User: What surface does this minibinder cover on its target, a protein kinase from Hyphomicrobiales?

Target, possibly one domain of the protein: MSLQKLARELDETARQTALMVEGVTEALEILAESPASQDASVRNAVQLIITALQGQDRIEQRCHNMALAVRQFALLPPTAPDSVYDEIWSSLTLDELRVPSLSGIAARHSHGEAELF

Starting binder: STEELIRILRALARHGYIELEVDRGNINIVFRGERARFPMSDGILSLREMRRLRRFMLKIAYAIA

Predicted complex (target, then binder):
Amino acid sequence: MSLQKLARELDETARQTALMVEGVTEALEILAESPASQDASVRNAVQLIITALQGQDRIEQRCHNMALAVRQFALLPPTAPDSVYDEIWSSLTLDELRVPSLSGIAARHSHGEAELF
Amino acid sequence: STEELIRILRALARHGYIELEVDRGNINIVFRGERARFPMSDGILSLREMRRLRRFMLKIAYAIA
Repeated sequence: MSLQKLARELDETARQTALMVEGVTEALEILAESPASQDASVRNAVQLIITALQGQDRIEQRCHNMALAVRQFALLPPTAPDSVYDEIWSSLTLDELRVPSLSGIAARHSHGEAELF
Repeated sequence: STEELIRILRALARHGYIELEVDRGNINIVFRGERARFPMSDGILSLREMRRLRRFMLKIAYAIA
């Protein structure tokens, strides 16, 4: 169970990375095609940049927190109960990893996306 | 990544929002008279400097938007 949560949160991080790259790519395409005087196109591209930069920061926080969790898992004996793994997850600073109802995985389930979990 | 941030900065510079100089050791930005330097090791930002750069880029983006 605990390692399955790590795997799913890594998959979610991969999805967030792909979305961020798509936003940057779109923003750069808009800027490459737009004349310097086209304010509306530039404002749209800047909004995509803001979203991508915020997403990149979240991705970094997710990776850092998961690495901290993995380092702690590596110190556990093979017989450690699931409650010890849960306690490690609860010690992280990033709410979406710590609180299941705030996870991006939980949000997709709430919107009716099909996913076995 | 450092490369993605630099590409965004080059696009902003091309559109006239910033002045940008990039070499192997630094990214230098001037925005509305504010000067910022972000040192690199062999063309790569440390995690700390990348966070600083992202924060400065968000300031620029919000001011433009």

Reply: It covers a mostly helical surface. The target's Val24, Leu28, Leu31, Val42, Val46, Ile49, Ile50 and Leu53 form a hydrophobic patch, bordered by a loop from Ser34 to Ser37 and by polar Gln54, Gln56, Asp57 and Glu60. The 65-residue binder lays two helices against it. All structures and binding changes described here are computational predictions, not experimental observations.

User: What does Y17F do in the binder?

Reply: It ranks better than the start. Both rings rest against target Val42 from a binder loop, so the contacts don't explain the gain, though shedding the hydroxyl may suit this nonpolar spot. This mutant becomes the reference, the best design so far, on which subsequent substitutions are made and judged.

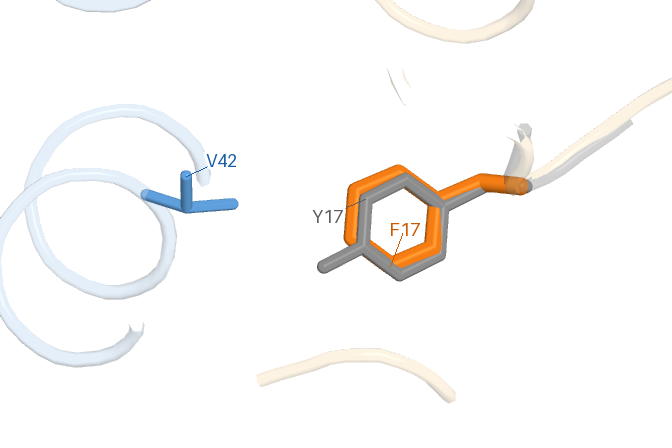
Y17F beside target Val42, with the old side chain in gray, the new one in orange and the target's residues in blue. Only one of the repeated predictions is pictured each time, with dashes for its possible hydrogen bonds; only those that persist from model to model count as bonds in the text.

User: And Y62E?

Reply: Predicted affinity holds about level. In the second helix, Tyr62 lies against target Ile50 and hydrogen-bonds to Gln54, whereas glutamate only grazes Ile50. Binder Arg14 gains a hydrogen bond to the backbone of target Leu31, possibly offsetting the loss. The reference keeps tyrosine.

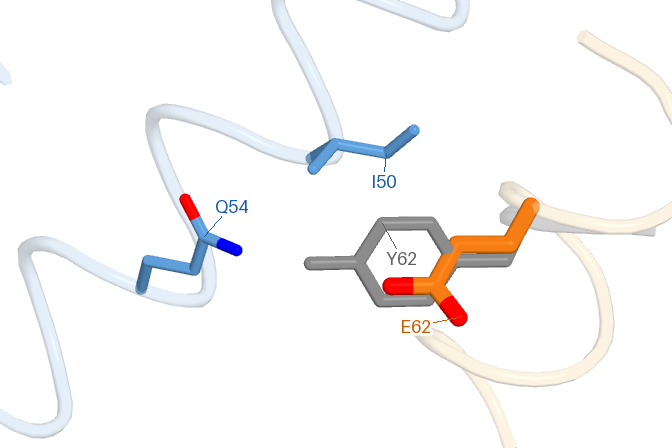
Y62E with target Ile50 and Gln54.

User: How does H15L fare?

Reply: It ranks far worse. His15, in the first helix, hydrogen-bonds to the backbone of target Leu31 and nestles against Leu31 and Ser34. The mutant cannot be placed reliably on the target, but leucine's side chain is unable to form that bond, a plausible cause. Histidine stays.

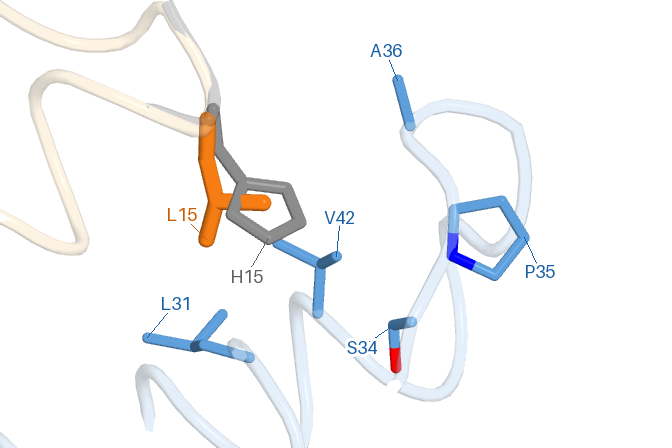
H15L overlaid on the reference's pose, with target Leu31, Ser34, Pro35, Ala36 and Val42.

User: What about M57E?

Reply: The ranking is essentially unchanged. Met57 leans on target Leu53 from the second helix, and glutamate hardly reaches it, suggesting that this packing contributes little. The substitution is not kept.

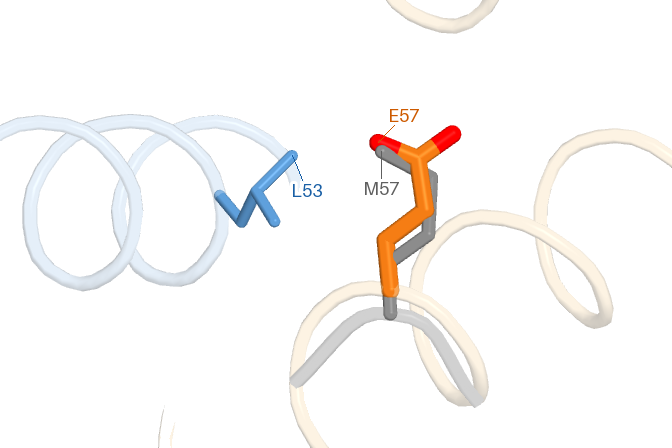
M57E next to target Leu53.

User: What happens with R51S?

Reply: Predicted affinity falls. Arg51, in the second helix, lies along target Glu60 and forms a salt bridge with it, while the short, neutral serine has no stable contact. Losing that pairing probably matters, even though binder Arg14 picks up its bond to the target's Leu31 backbone. Arg51 is retained.

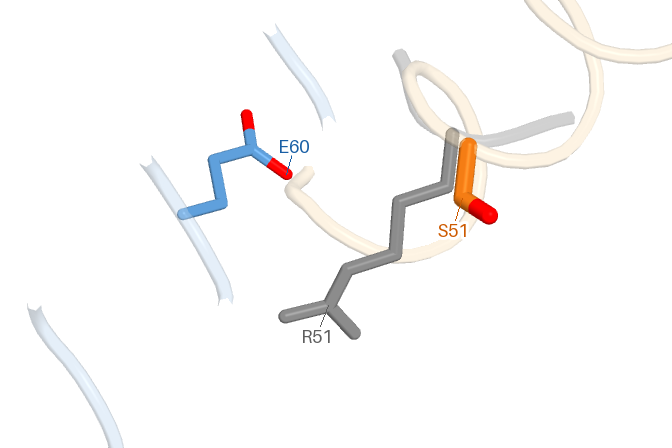
R51S with target Glu60.

User: How about A11W?

Reply: It is predicted to impair binding severely. Ala11 sits against target Leu31 from the first helix. With tryptophan there is no dependable bound structure, so crowding is only an inference: a double ring may not fit where a methyl group does. Alanine remains.

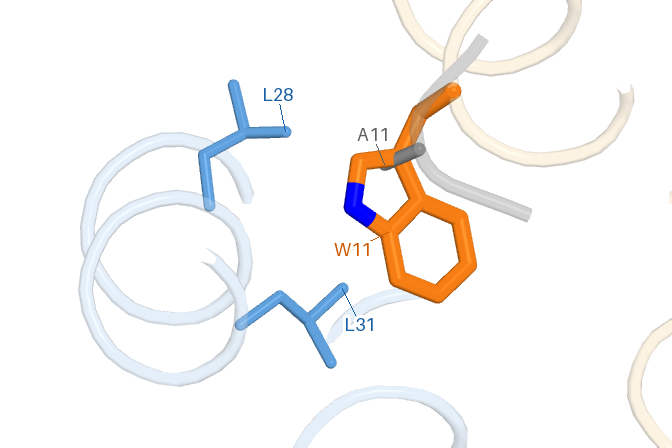
A11W near target Leu28 and Leu31.

User: What does L58V do?

Reply: Predicted affinity falls sharply. Leu58 extends from the second helix to target Ile50 and Leu53. The mutant's placement is uncertain, but valine is shorter and less favorable in a helix, and either could undermine the fit. The reference keeps leucine.

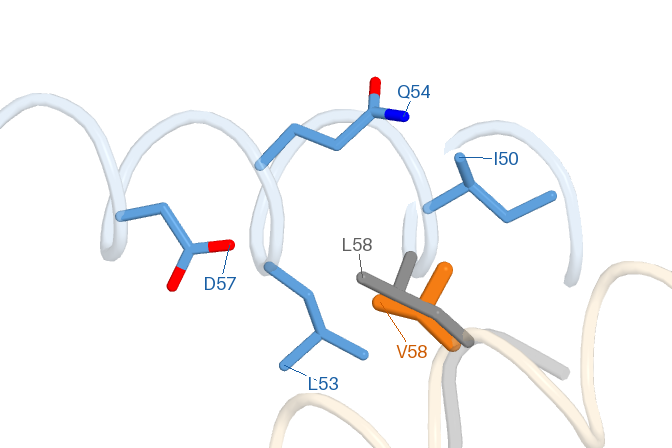
L58V among target Ile50, Leu53, Gln54 and Asp57.

User: And E4M?

Reply: This mutant ranks better. Glu4, early in the first helix, only brushes target Met20, Val21 and Gln56, whereas methionine settles against Val21 and Val24. A flexible nonpolar chain likely suits those valines better than a charge does. Met4 joins Phe17 in the reference.

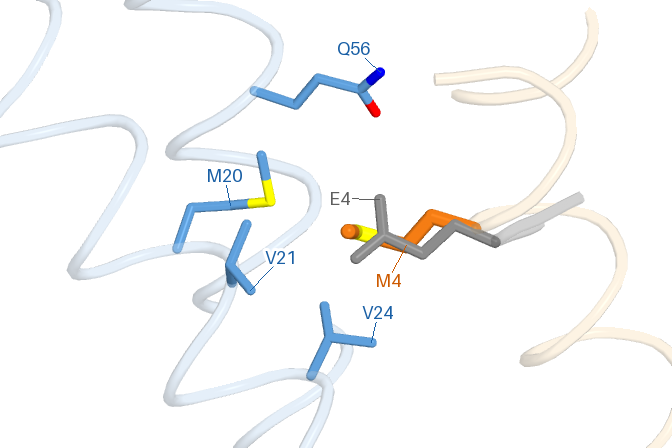
E4M with target Met20, Val21, Val24 and Gln56.

User: What comes of A65Q?

Reply: Predicted binding stays about the same. In the reference, the binder's terminal Ala65 skims target Arg43, Val46 and Ile50. Glutamine also reaches Gln47, but every contact remains faint, and it is not adopted.

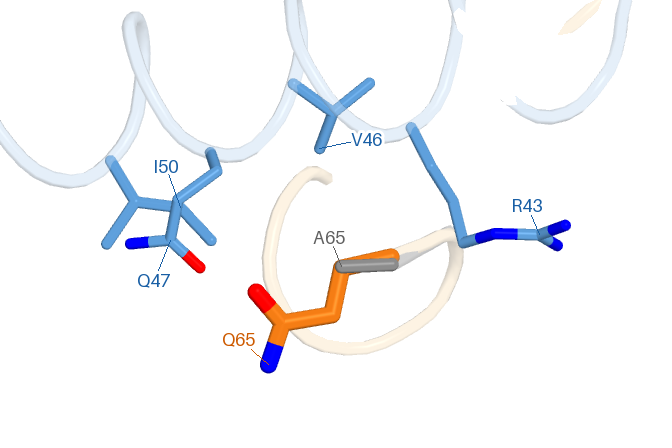
A65Q beside target Arg43, Val46, Gln47 and Ile50.

User: And A65E, at the same position?

Reply: It too ranks about level. Glutamate lightly touches target Val46, Gln47 and Ile50, with no salt bridge to Arg43, and binder Met4 loses its packing against target Val21. The terminus appears tolerant, and alanine stays.

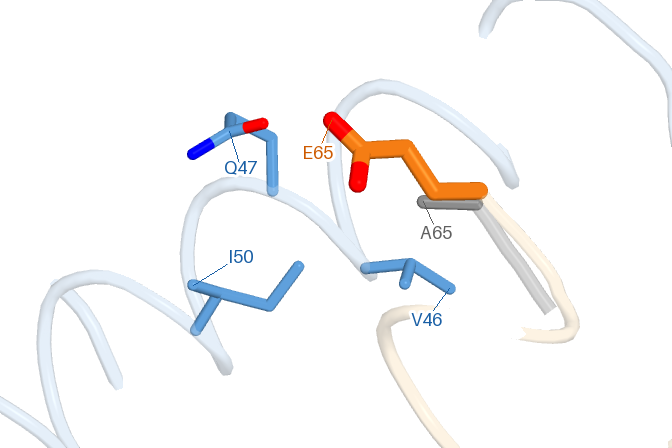
A65E beside target Val46, Gln47 and Ile50.

User: How does L58A compare?

Reply: It ranks far below the reference and is discarded. Where leucine meets target Ile50 and Leu53, alanine scarcely reaches Leu53. Packing is also lost between binder Leu47 and target Glu60, and between binder Arg54 and target Asp57. Since alanine favors helices, insufficient hydrophobic reach is the likelier explanation for both this result and valine's.

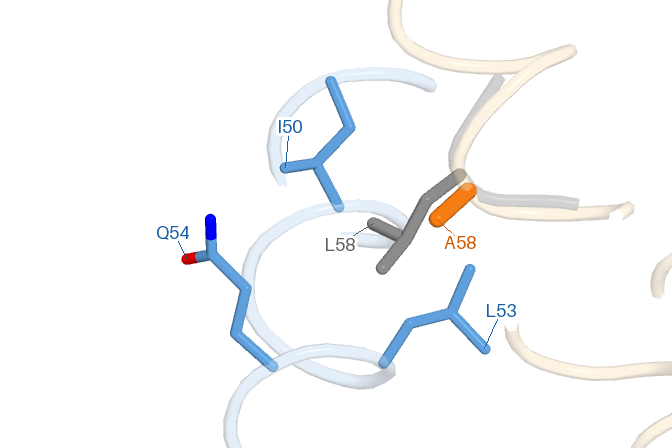
L58A with target Ile50, Leu53 and Gln54.

User: What is the effect of L5N?

Reply: Predicted affinity rises. Leu5, in the first helix, makes only glancing contact with target Leu53 and Gln56. Asparagine hydrogen-bonds to Gln56, and binder Arg54 gains a hydrogen bond to the same residue. A small polar network seems more useful here than a loosely placed hydrophobic group. Asn5 is carried forward with Met4 and Phe17.

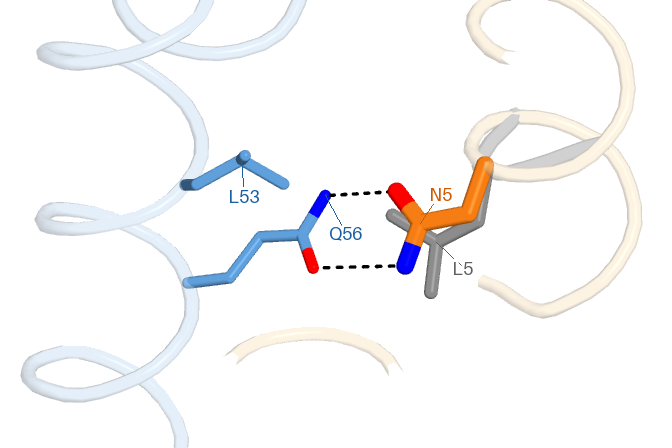
L5N near target Leu53 and Gln56.

User: What about R51H?

Reply: It ranks about the same, so arginine stays. Histidine gives up the salt bridge to target Glu60 and only grazes Asp57 and Glu60, but binder Arg55 forms a salt bridge with target Asp57. That replacement, absent with serine, may explain why the two mutants differ.

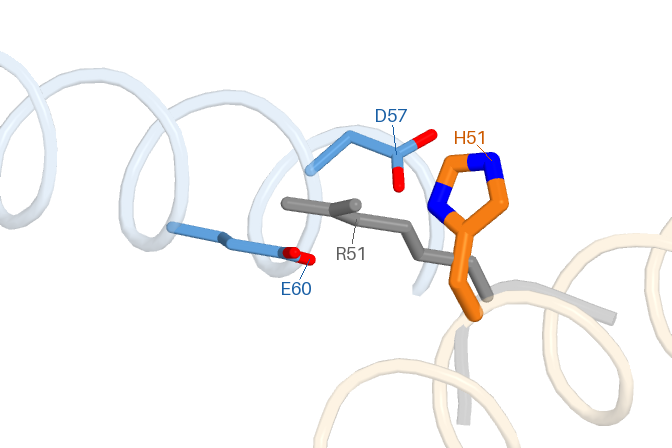
R51H with target Asp57 and Glu60.

User: How does H15Q do?

Reply: Predicted affinity is little changed. Glutamine preserves histidine's packing and backbone hydrogen bond at target Leu31, and trades packing against Ser34 for a bond to its backbone. Set beside the leucine mutant, this suggests that hydrogen bonding matters more than the ring. The reference retains His15.

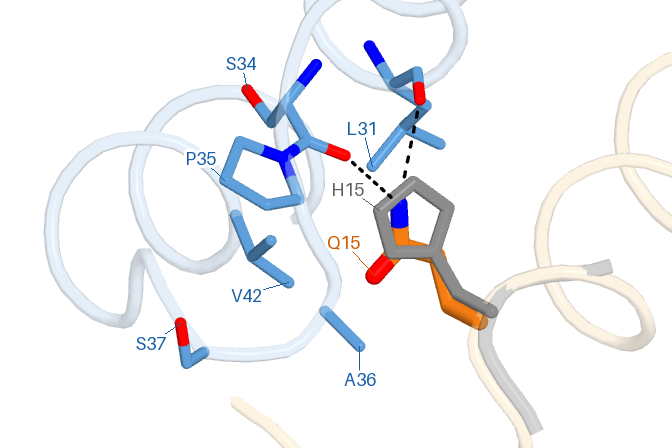
H15Q with target Leu31, Val42 and the loop from Ser34 to Ser37.

User: And R54T?

Reply: It is predicted to impair binding. From the second helix, Arg54 lies against target Leu53, Gln56 and Asp57, hydrogen-bonds to Gln56, and forms salt bridges with Asp57 and Glu60. Threonine keeps the Leu53 packing and the Gln56 bond, but the salt bridges vanish, as does binder Asn5's bond to Gln56. Those losses probably account for the drop, and arginine is kept.

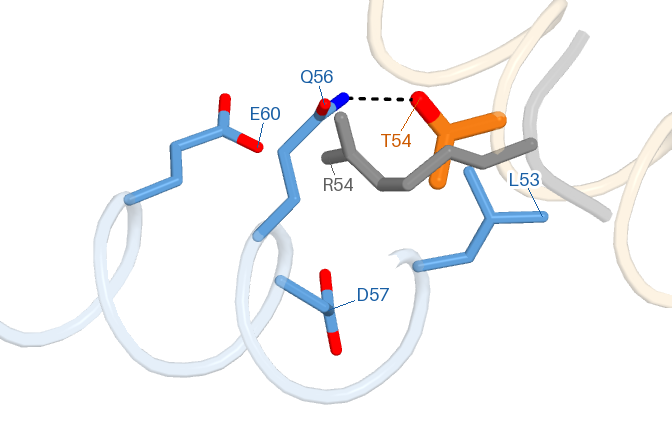
R54T among target Leu53, Gln56, Asp57 and Glu60.

User: What does F17W change?

Reply: The ranking hardly moves. Phenylalanine meets target Val42, while tryptophan spreads onto Leu31 and Val46 as well. The contacts don't show why broader coverage brings no gain. Phe17 remains in the reference.

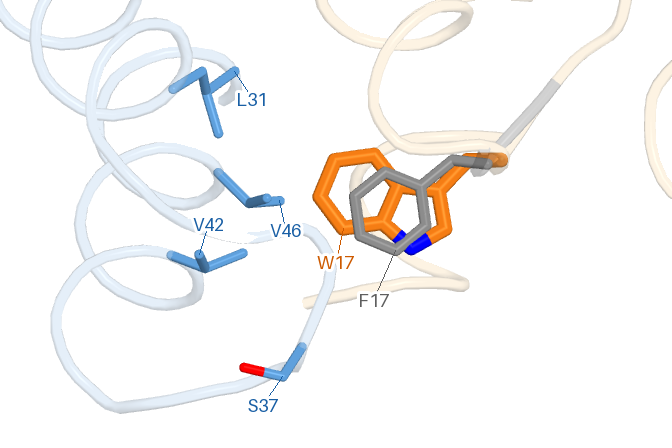
F17W with target Leu31, Ser37, Val42 and Val46.

User: How about R54Y?

Reply: Predicted affinity falls steeply, and the substitution is dropped. Of arginine's network, tyrosine retains only packing against target Gln56. Like threonine it lacks the salt bridges, but it also loses the Leu53 contact and the Gln56 hydrogen bond, which may explain the larger penalty.

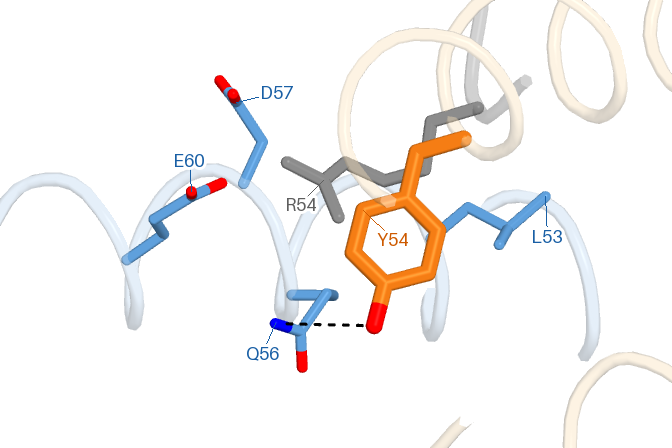
R54Y among target Leu53, Gln56, Asp57 and Glu60.

User: Which design is best overall?

Reply: E4M/L5N/Y17F, which ranks far better than the start and has a confidently predicted interface.

Its sequence: STEMNIRILRALARHGFIELEVDRGNINIVFRGERARFPMSDGILSLREMRRLRRFMLKIAYAIA

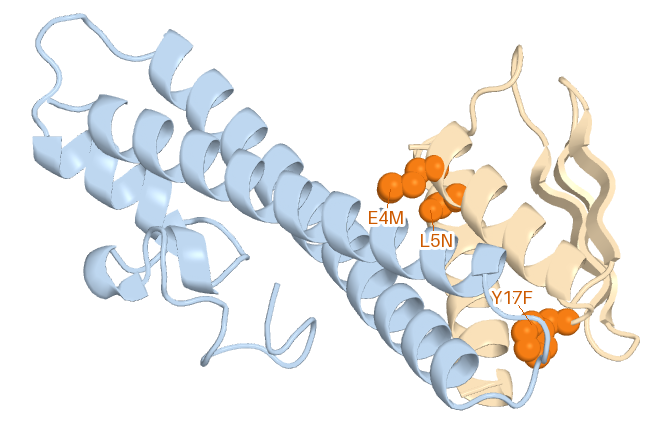
The whole E4M/L5N/Y17F complex, with the target in pale blue, the binder in pale orange and the substituted side chains as orange spheres.

User: So what does this target want from a binder?

Reply: The predictions favor well-fitted nonpolar side chains over the hydrophobic patch. That means leucine at binder position 58 to reach target Ile50 and Leu53, a small residue at 11 against Leu31, methionine at 4 near Val24, and phenylalanine or tryptophan at 17 on Val42. Binder Ile8, Ala61 and Ile64 also cover this patch, though no mutant tests them.

Around the patch, the predictions favor polar partners: a hydrogen-bond donor such as histidine or glutamine at binder position 15 for the target's Leu31 backbone, asparagine at 5 for Gln56, and arginine at 54 for Asp57 and Glu60. A further salt bridge to that acidic pair seems useful, whether from binder Arg51 or Arg55.

Binder positions 57, 62 and 65 tolerate the substitutions tried. The changes to avoid, by these predictions, are shortening Leu58, putting a bulky ring at 11, removing the hydrogen bond at 15, and giving up salt bridges at 51 or 54 with nothing to replace them.